Designing a Minibinder Against Protein F-93

The binding site on Protein F-93 poses a problem of mixed chemistry. Aromatic and aliphatic side chains lie among charged and hydroxyl groups, some on helices and others on loops. A binder has to cover the nonpolar surface without stranding polar groups that would otherwise be in water. Here a 77-residue minibinder is mutated in successive steps, and each mutant is compared with the parent, meaning the best design so far. All structures and binding effects are computed, and none is measured.

Target sequence: MKSTPFFYPEAIVLAYLYDNEGIATYDLYKKVNAEFPMSTATFYDAKKFLIQEGFVKERQERGEKRLYLTEKGKLFAISLKTAIETYKQIKKR

Starting binder: NEEEVEFSEKEKKFYKKMIEVALELLEELVKEVKDVETAESRLAQILRSALAVGLLSPEEVKKIEEKFKKVIEKYVQ

Computed backbone of the complex, before any changes:
Amino acid sequence: MKSTPFFYPEAIVLAYLYDNEGIATYDLYKKVNAEFPMSTATFYDAKKFLIQEGFVKERQERGEKRLYLTEKGKLFAISLKTAIETYKQIKKR
Amino acid sequence: NEEEVEFSEKEKKFYKKMIEVALELLEELVKEVKDVETAESRLAQILRSALAVGLLSPEEVKKIEEKFKKVIEKYVQ
Repeated sequence: MKSTPFFYPEAIVLAYLYDNEGIATYDLYKKVNAEFPMSTATFYDAKKFLIQEGFVKERQERGEKRLYLTEKGKLFAISLKTAIETYKQIKKR
Repeated sequence: NEEEVEFSEKEKKFYKKMIEVALELLEELVKEVKDVETAESRLAQILRSALAVGLLSPEEVKKIEEKFKKVIEKYVQ
């Protein structure tokens, strides 16, 4: 029996940032979109929500806007990353 | 010392829903894939995080662990 999980775009984005702090924003979009397709509008709305709610910080570094987790973001990201990794493992077998 | 990480009710609801999804997926990992080691490690991570955030009490964590042990016993042996 196989269930289809419900993942909000902001949960996916937050989870993918967990092991990628300091990544340029567009590079994070490419990583996310490769496995969970979403429009740029959807991705950037999710990023905006995460920054507004205090999960993510954006800094201008080395000519790029780069994303980092706040302490709150780290606490949420661990569980979300785990859920997504488990889903991917089940899908691959 | 008065400002720790705090979560709004909306944030708690969001996180709780994602925990529920994660737990269902971990049960499926045990039932379908039989990867008990990974499932137990990931369960520990989720429960530790939920406890730290204040979403689950130690008693709720214990109940989840007992339920998960039964899932393992039923489907892996």

The binder approaches with an N-terminal loop and two helices. The loop and the early turns of helix 1 meet the target's K72, L75 and F76, while later turns reach its T86 and I90. Helix 2 runs beside the target's I78, S79 and T82. Mutations always refer to the binder.

The first mutant, M18Q, is predicted to leave binding about the same. In helix 1, methionine touches the target's L80, and glutamine keeps that contact while also reaching the target's A11. The two side chains are similar in length, which may explain why the polar one is tolerated. The starting design remains the parent.

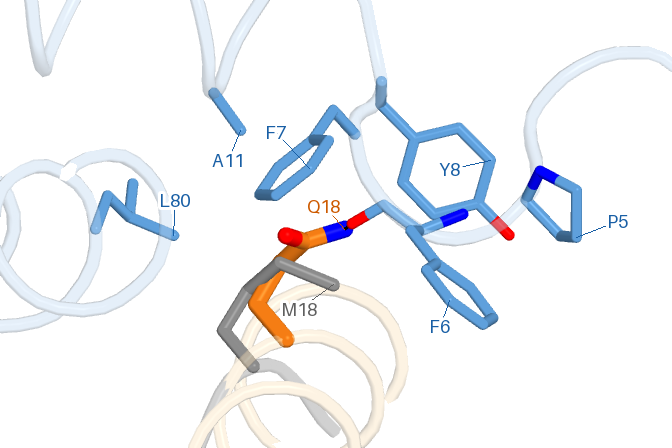
M18Q near the target's A11 and L80, with the old side chain in gray, the new one in orange and target residues in blue. The close-ups each come from a single predicted structure, whose polar contacts are dashed; a bond that most other predictions lack is treated as absent in the text.

E11A is predicted to boost binding. This helix 1 glutamate lies against the target's F55 and F76 and forms a salt bridge with its K72, but also sits close to the like charge of its E53. Alanine retains only the F55 contact. The binder's S8 now hydrogen bonds to E53, and its K10 and F14 reach the target's F49. Removing a carboxylate from acidic and aromatic surroundings is apparently worth more than the salt bridge. This mutant becomes the parent.

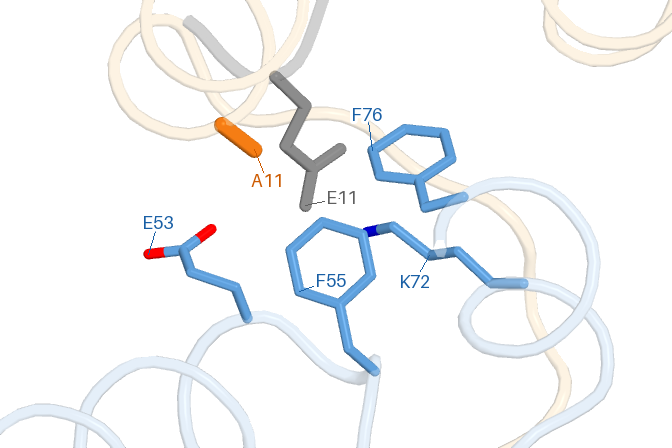
E11A with the target's E53, F55, K72 and F76.

Combining M18Q with A52E has little predicted effect. In this parent, methionine 18 already touches the target's F7, Y8, A11 and L80. Glutamine preserves those contacts and adds hydrogen bonds to the backbone of the target's F6 and Y8, which may only repay the cost of taking an amide out of water. The new glutamate in helix 2 just grazes the target's L75. Neither mutation is kept.

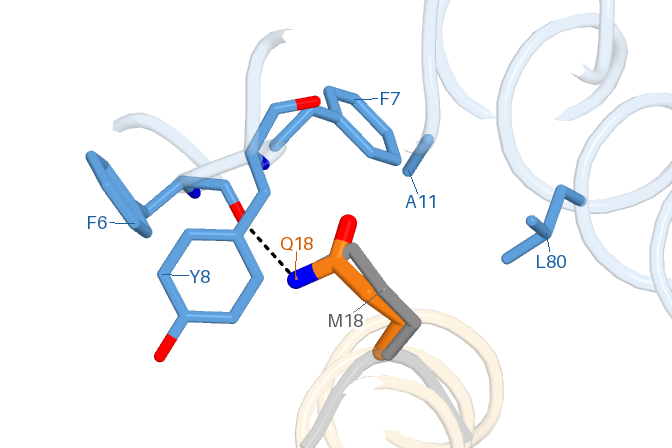
M18Q with the target's F6, F7, Y8, A11 and L80.

For E6T with M18V, the predicted effect is negative. Loop position 6 hydrogen bonds to the target's K72 through its backbone, and threonine does the same. Valine at 18 still touches the target's L80 but no longer reaches its F7, Y8 or A11. The short, branched side chain is the likelier cause, although the pair is not separated.

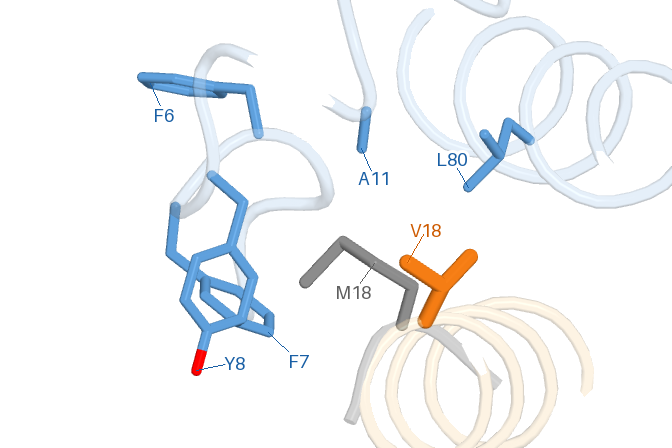
M18V with the target's F6, F7, Y8, A11 and L80.

E2Y and E32A together leave predicted binding essentially unchanged. Neither residue at loop position 2 makes a lasting contact with the target. Alanine at 32, in helix 1, gives up a salt bridge to the target's R93, suggesting that this ion pair contributes little. The parent stands.

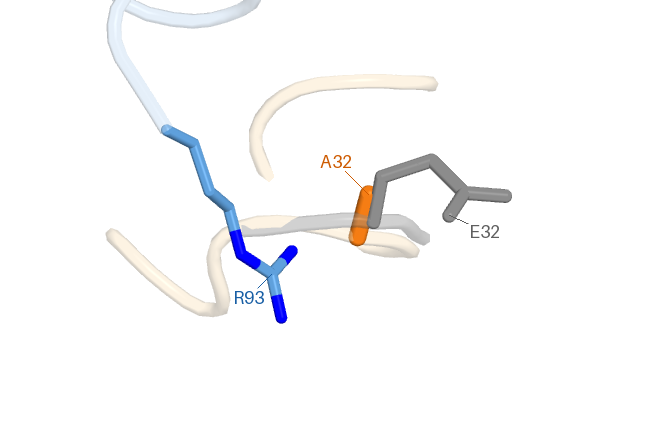
E32A with the target's R93.

The mutant carrying V5F and M18Q is predicted to boost binding. In the parent, valine 5 has no stable hold on the target, whereas phenylalanine extends from the loop to the target's E71, K72 and L75. A ring can lie against both leucine and the hydrocarbon stems of charged residues. Glutamine 18 again bonds to the backbone of the target's F6 and Y8. Since the earlier M18Q mutants were neutral, V5F is the more probable source of the gain, but it is not tested alone. Both mutations pass into the new parent.

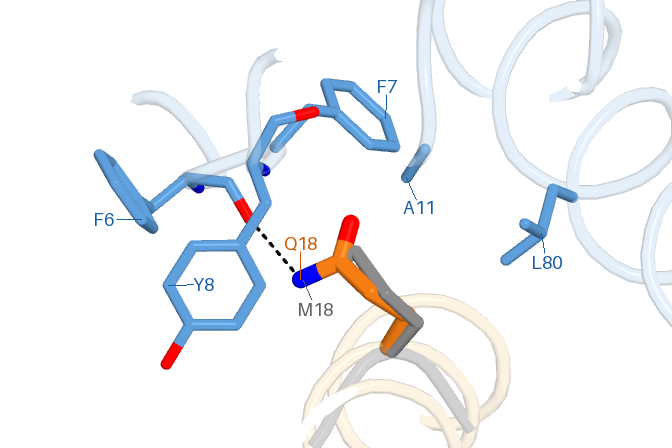
M18Q, in the mutant that also carries V5F, with the target's F6, F7, Y8, A11 and L80.

L29H with Q45Y is predicted to diminish binding sharply. Leucine 29 in helix 1 rests against the target's T86, Q89 and I90. Histidine stays beside them and hydrogen bonds to Q89, but the binder's D35 loses its own bond to that residue. In helix 2, tyrosine 45 keeps contact with the target's I78 and forfeits glutamine's bond to T82. Either ring could be disturbing the fit, and the blame cannot be divided.

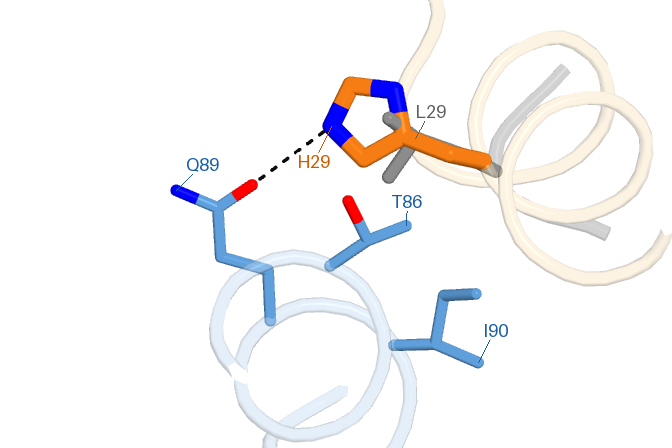
L29H with the target's T86, Q89 and I90.

For F14M with V36A, the predicted effect is positive. Phenylalanine 14 in helix 1 touches the target's Y8, E10, A11, F49, F55, F76 and L80, while methionine keeps only Y8, E10 and F76. Nearby contacts improve, however: the binder's F7 reaches the target's F55, its S8 backbone bonds to the target's E53, and its K10 forms a salt bridge with the target's E10. A flexible side chain may let these neighbors settle closer. Position 36 in helix 2 has no steady target contact, though an indirect contribution is possible. Both mutations are carried forward.

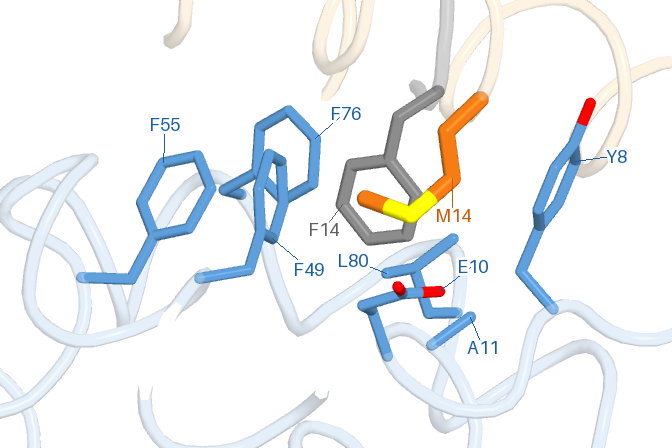
F14M with the target's Y8, E10, A11, F49, F55, F76 and L80.

The predicted effect of E6H with I46L is neutral. Histidine 6 preserves the backbone bond to the target's K72. Leucine 46 in helix 2 reproduces isoleucine's contacts with the target's S79 and T82, including a backbone bond to S79. The binder's Q45 loses its bond to T82 without evident cost. The parent is retained.

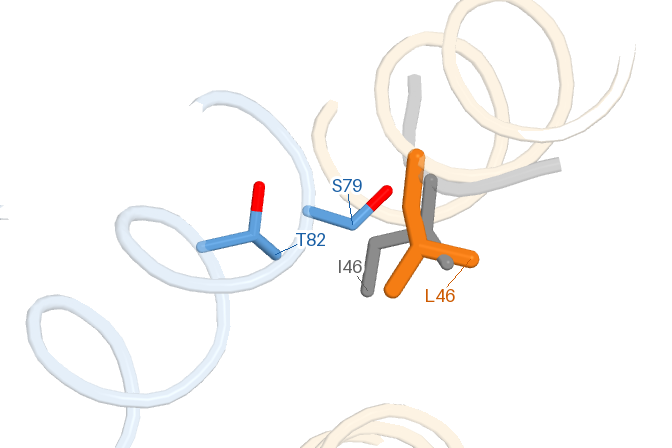
I46L with the target's S79 and T82.

F5Y with K13E likewise makes no clear difference to predicted binding and is not kept. Tyrosine 5 still covers the target's K72 and L75, although it loses E71, so either ring seems to serve. Position 13 in helix 1 only brushes the target's Y8, consistent with its tolerating a charge reversal.

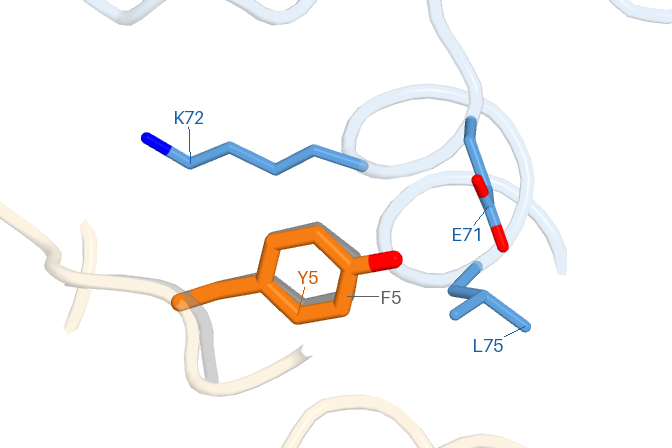
F5Y with the target's E71, K72 and L75.

K17V and Q18I together are predicted to diminish binding. Valine 17 maintains lysine's contact with the target's Y8. Isoleucine 18 touches only the target's S79 and L80, abandoning its F7, Y8 and A11 along with the backbone hydrogen bonds. As with valine at 18, branching near the backbone seems to keep the side chain from reaching the target's N-terminal loop, though K17V may share the blame.

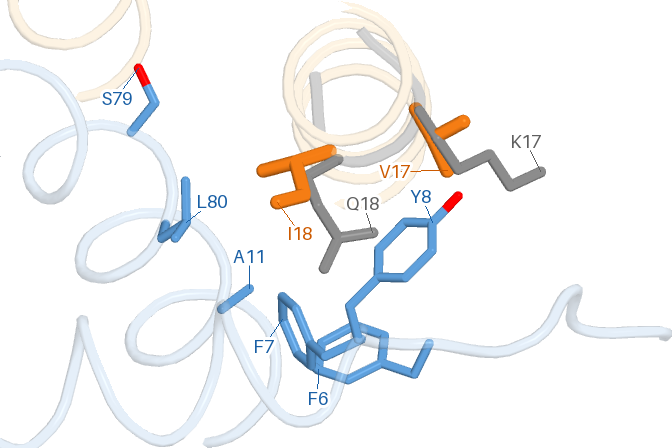
Q18I and K17V with the target's F6, F7, Y8, A11, S79 and L80.

With A11N and A50H, the predicted effect is strongly negative. Alanine 11 fits against the target's E53 and F55. Asparagine instead touches the target's F49 and hydrogen bonds to E53, while the binder loses both the S8 backbone bond to E53 and the K10 salt bridge. In helix 2, alanine 50 scarcely meets the target's S79, but histidine reaches its F76, which loses contact with the binder's F7. Either enlargement could be crowding out existing interactions.

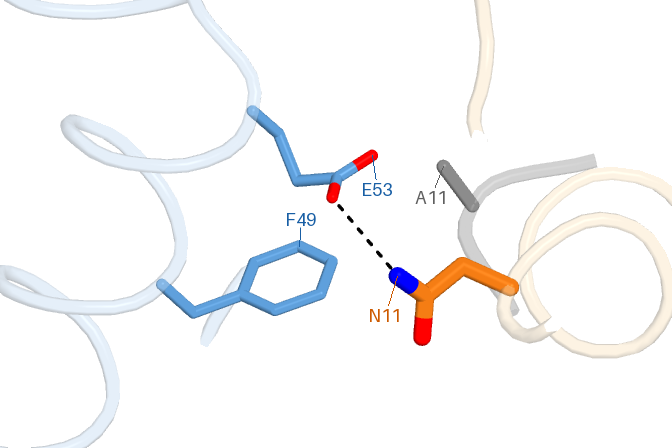
A11N with the target's F49 and E53, the old binder laid onto the new pose.

Q18K alone is predicted to diminish binding greatly. Lysine touches the same target residues as glutamine and still bonds to the F6 backbone, but loses the bond to Y8. The binder's S8 backbone bond to the target's E53 also disappears. Methionine serves at 18 without such hydrogen bonds, so the likelier penalty is placing a positive charge among the target's F7, Y8, A11 and L80.

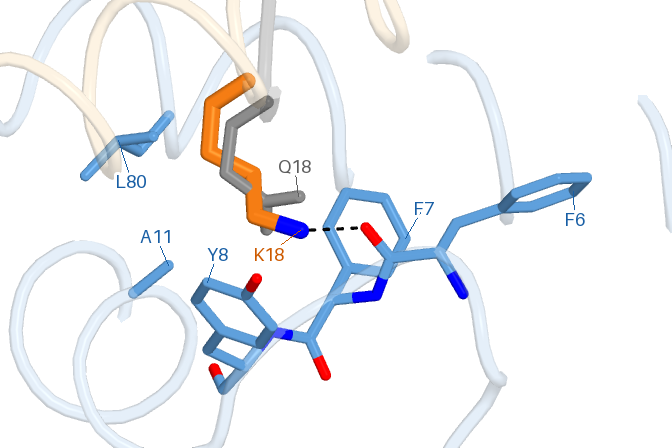
Q18K with the target's F6, F7, Y8, A11 and L80.

Predicted binding holds steady with E28D and Q45H, and the parent stays. In helix 1, aspartate 28 trades contact with the target's I90 for its M1, while the binder's E32 gains bonds to the target's M1 backbone and R93. Histidine 45 keeps the target's I78 and loses the bond to T82. That bond again looks dispensable, so its loss probably does not by itself explain the earlier mutant containing Q45Y.

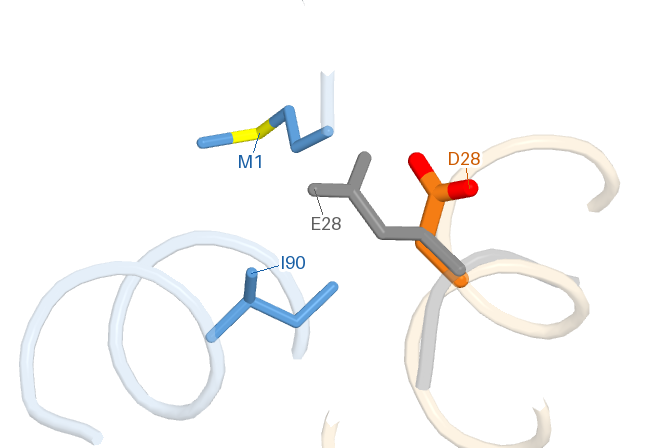
E28D with the target's M1 and I90.

V53I has no appreciable predicted effect and is set aside. Both residues reach from helix 2 to the target's L75 and F76. The extra carbon appears to fit, but finds no new partner.

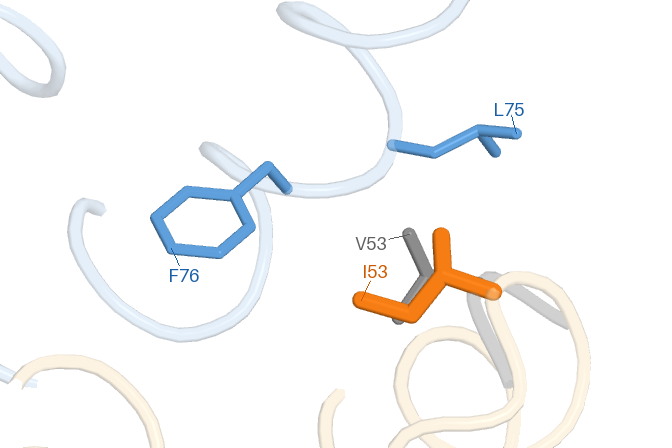
V53I with the target's L75 and F76.

L25W with V53Y has a large negative predicted effect. Leucine 25 in helix 1 sits among the target's P5, T86, Y87 and I90, and tryptophan loses T86. Tyrosine 53 keeps the target's L75 but loses F76. Hydrogen bonds from the binder's D35 to the target's Q89 and from its I46 backbone to the target's S79 also vanish. These scattered losses suggest that one or both rings displace the helices.

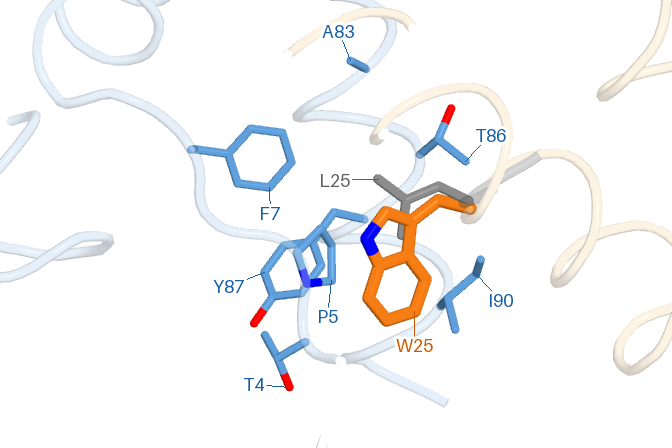
L25W with the target's T4, P5, F7, A83, T86, Y87 and I90.

L25F on its own is predicted to diminish binding. Phenylalanine retains the target's T86, Y87 and I90, and exchanges P5 for the target's F6 and F7. The contacts offer no obvious reason for the decline. Taken with the tryptophan mutant, the result suggests that leucine's shape suits this space better than a rigid ring.

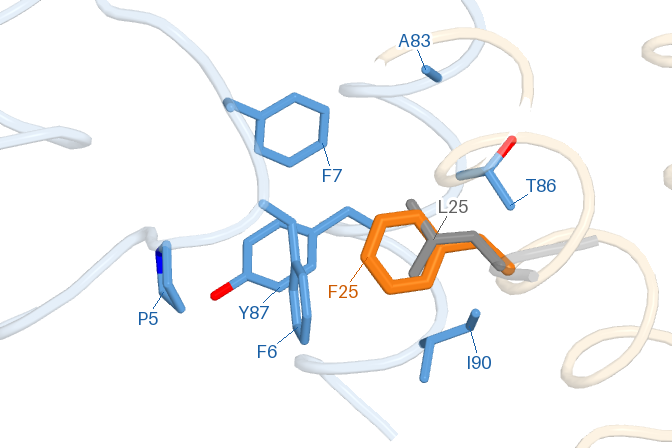
L25F with the target's P5, F6, F7, A83, T86, Y87 and I90.

For K13Y with L55F, the predicted effect is negative. Tyrosine 13, like lysine, hardly touches the target's Y8, and phenylalanine at loop position 55 meets the target's F76 just as leucine does. Elsewhere, the binder's K17 loses the target's Y8 and its I46 loses the backbone bond to the target's S79, while its S49 gains a bond to the target's L75 backbone. The added bulk may shift neighboring residues, but the responsible mutation is unclear.

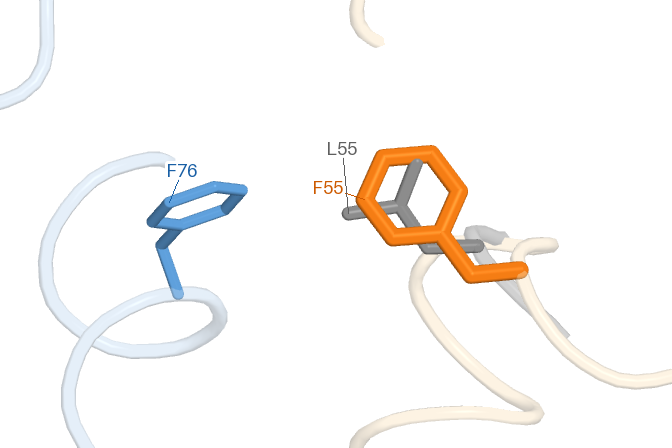
L55F with the target's F76.

The best design is therefore the last parent, carrying V5F, E11A, F14M, M18Q and V36A. It is predicted to bind far better than the starting design, and its interface is modelled with confidence.

Final binder: NEEEFEFSEKAKKMYKKQIEVALELLEELVKEVKDAETAESRLAQILRSALAVGLLSPEEVKKIEEKFKKVIEKYVQ

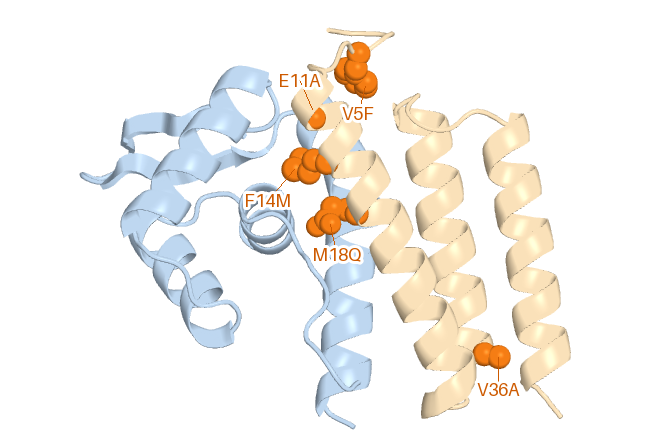
The final complex, with the target in pale blue, the binder in pale orange and side chains that differ from the start as orange spheres.

The predictions favor close fit over sheer bulk. At binder position 5, they favor an aromatic ring over the target's K72 and L75. Position 11 does best as a small, uncharged residue beside the target's E53 and F55, and flexible methionine appears to suit position 14. Position 18 calls for a long, neutral, unbranched reach toward the target's N-terminal loop, as glutamine or methionine provides. Leucine is favored at 25 and remains the safer choice at 29, both facing the target's T86. Aliphatic side chains serve at 46, beside the target's S79 and T82, and at 53, beside its L75 and F76.

Polar contacts worth preserving in these models run from the binder's S8 to the target's E53, from its K10 to the target's E10, and from its D35 and R42 to the target's Q89. The predictions disfavor an acid at 11, a positive charge at 18 and an aromatic ring at 25. On the weaker evidence of paired mutations, they also caution against valine or isoleucine at 18, enlarging the alanines at 11 and 50, and tyrosine at 45 or 53.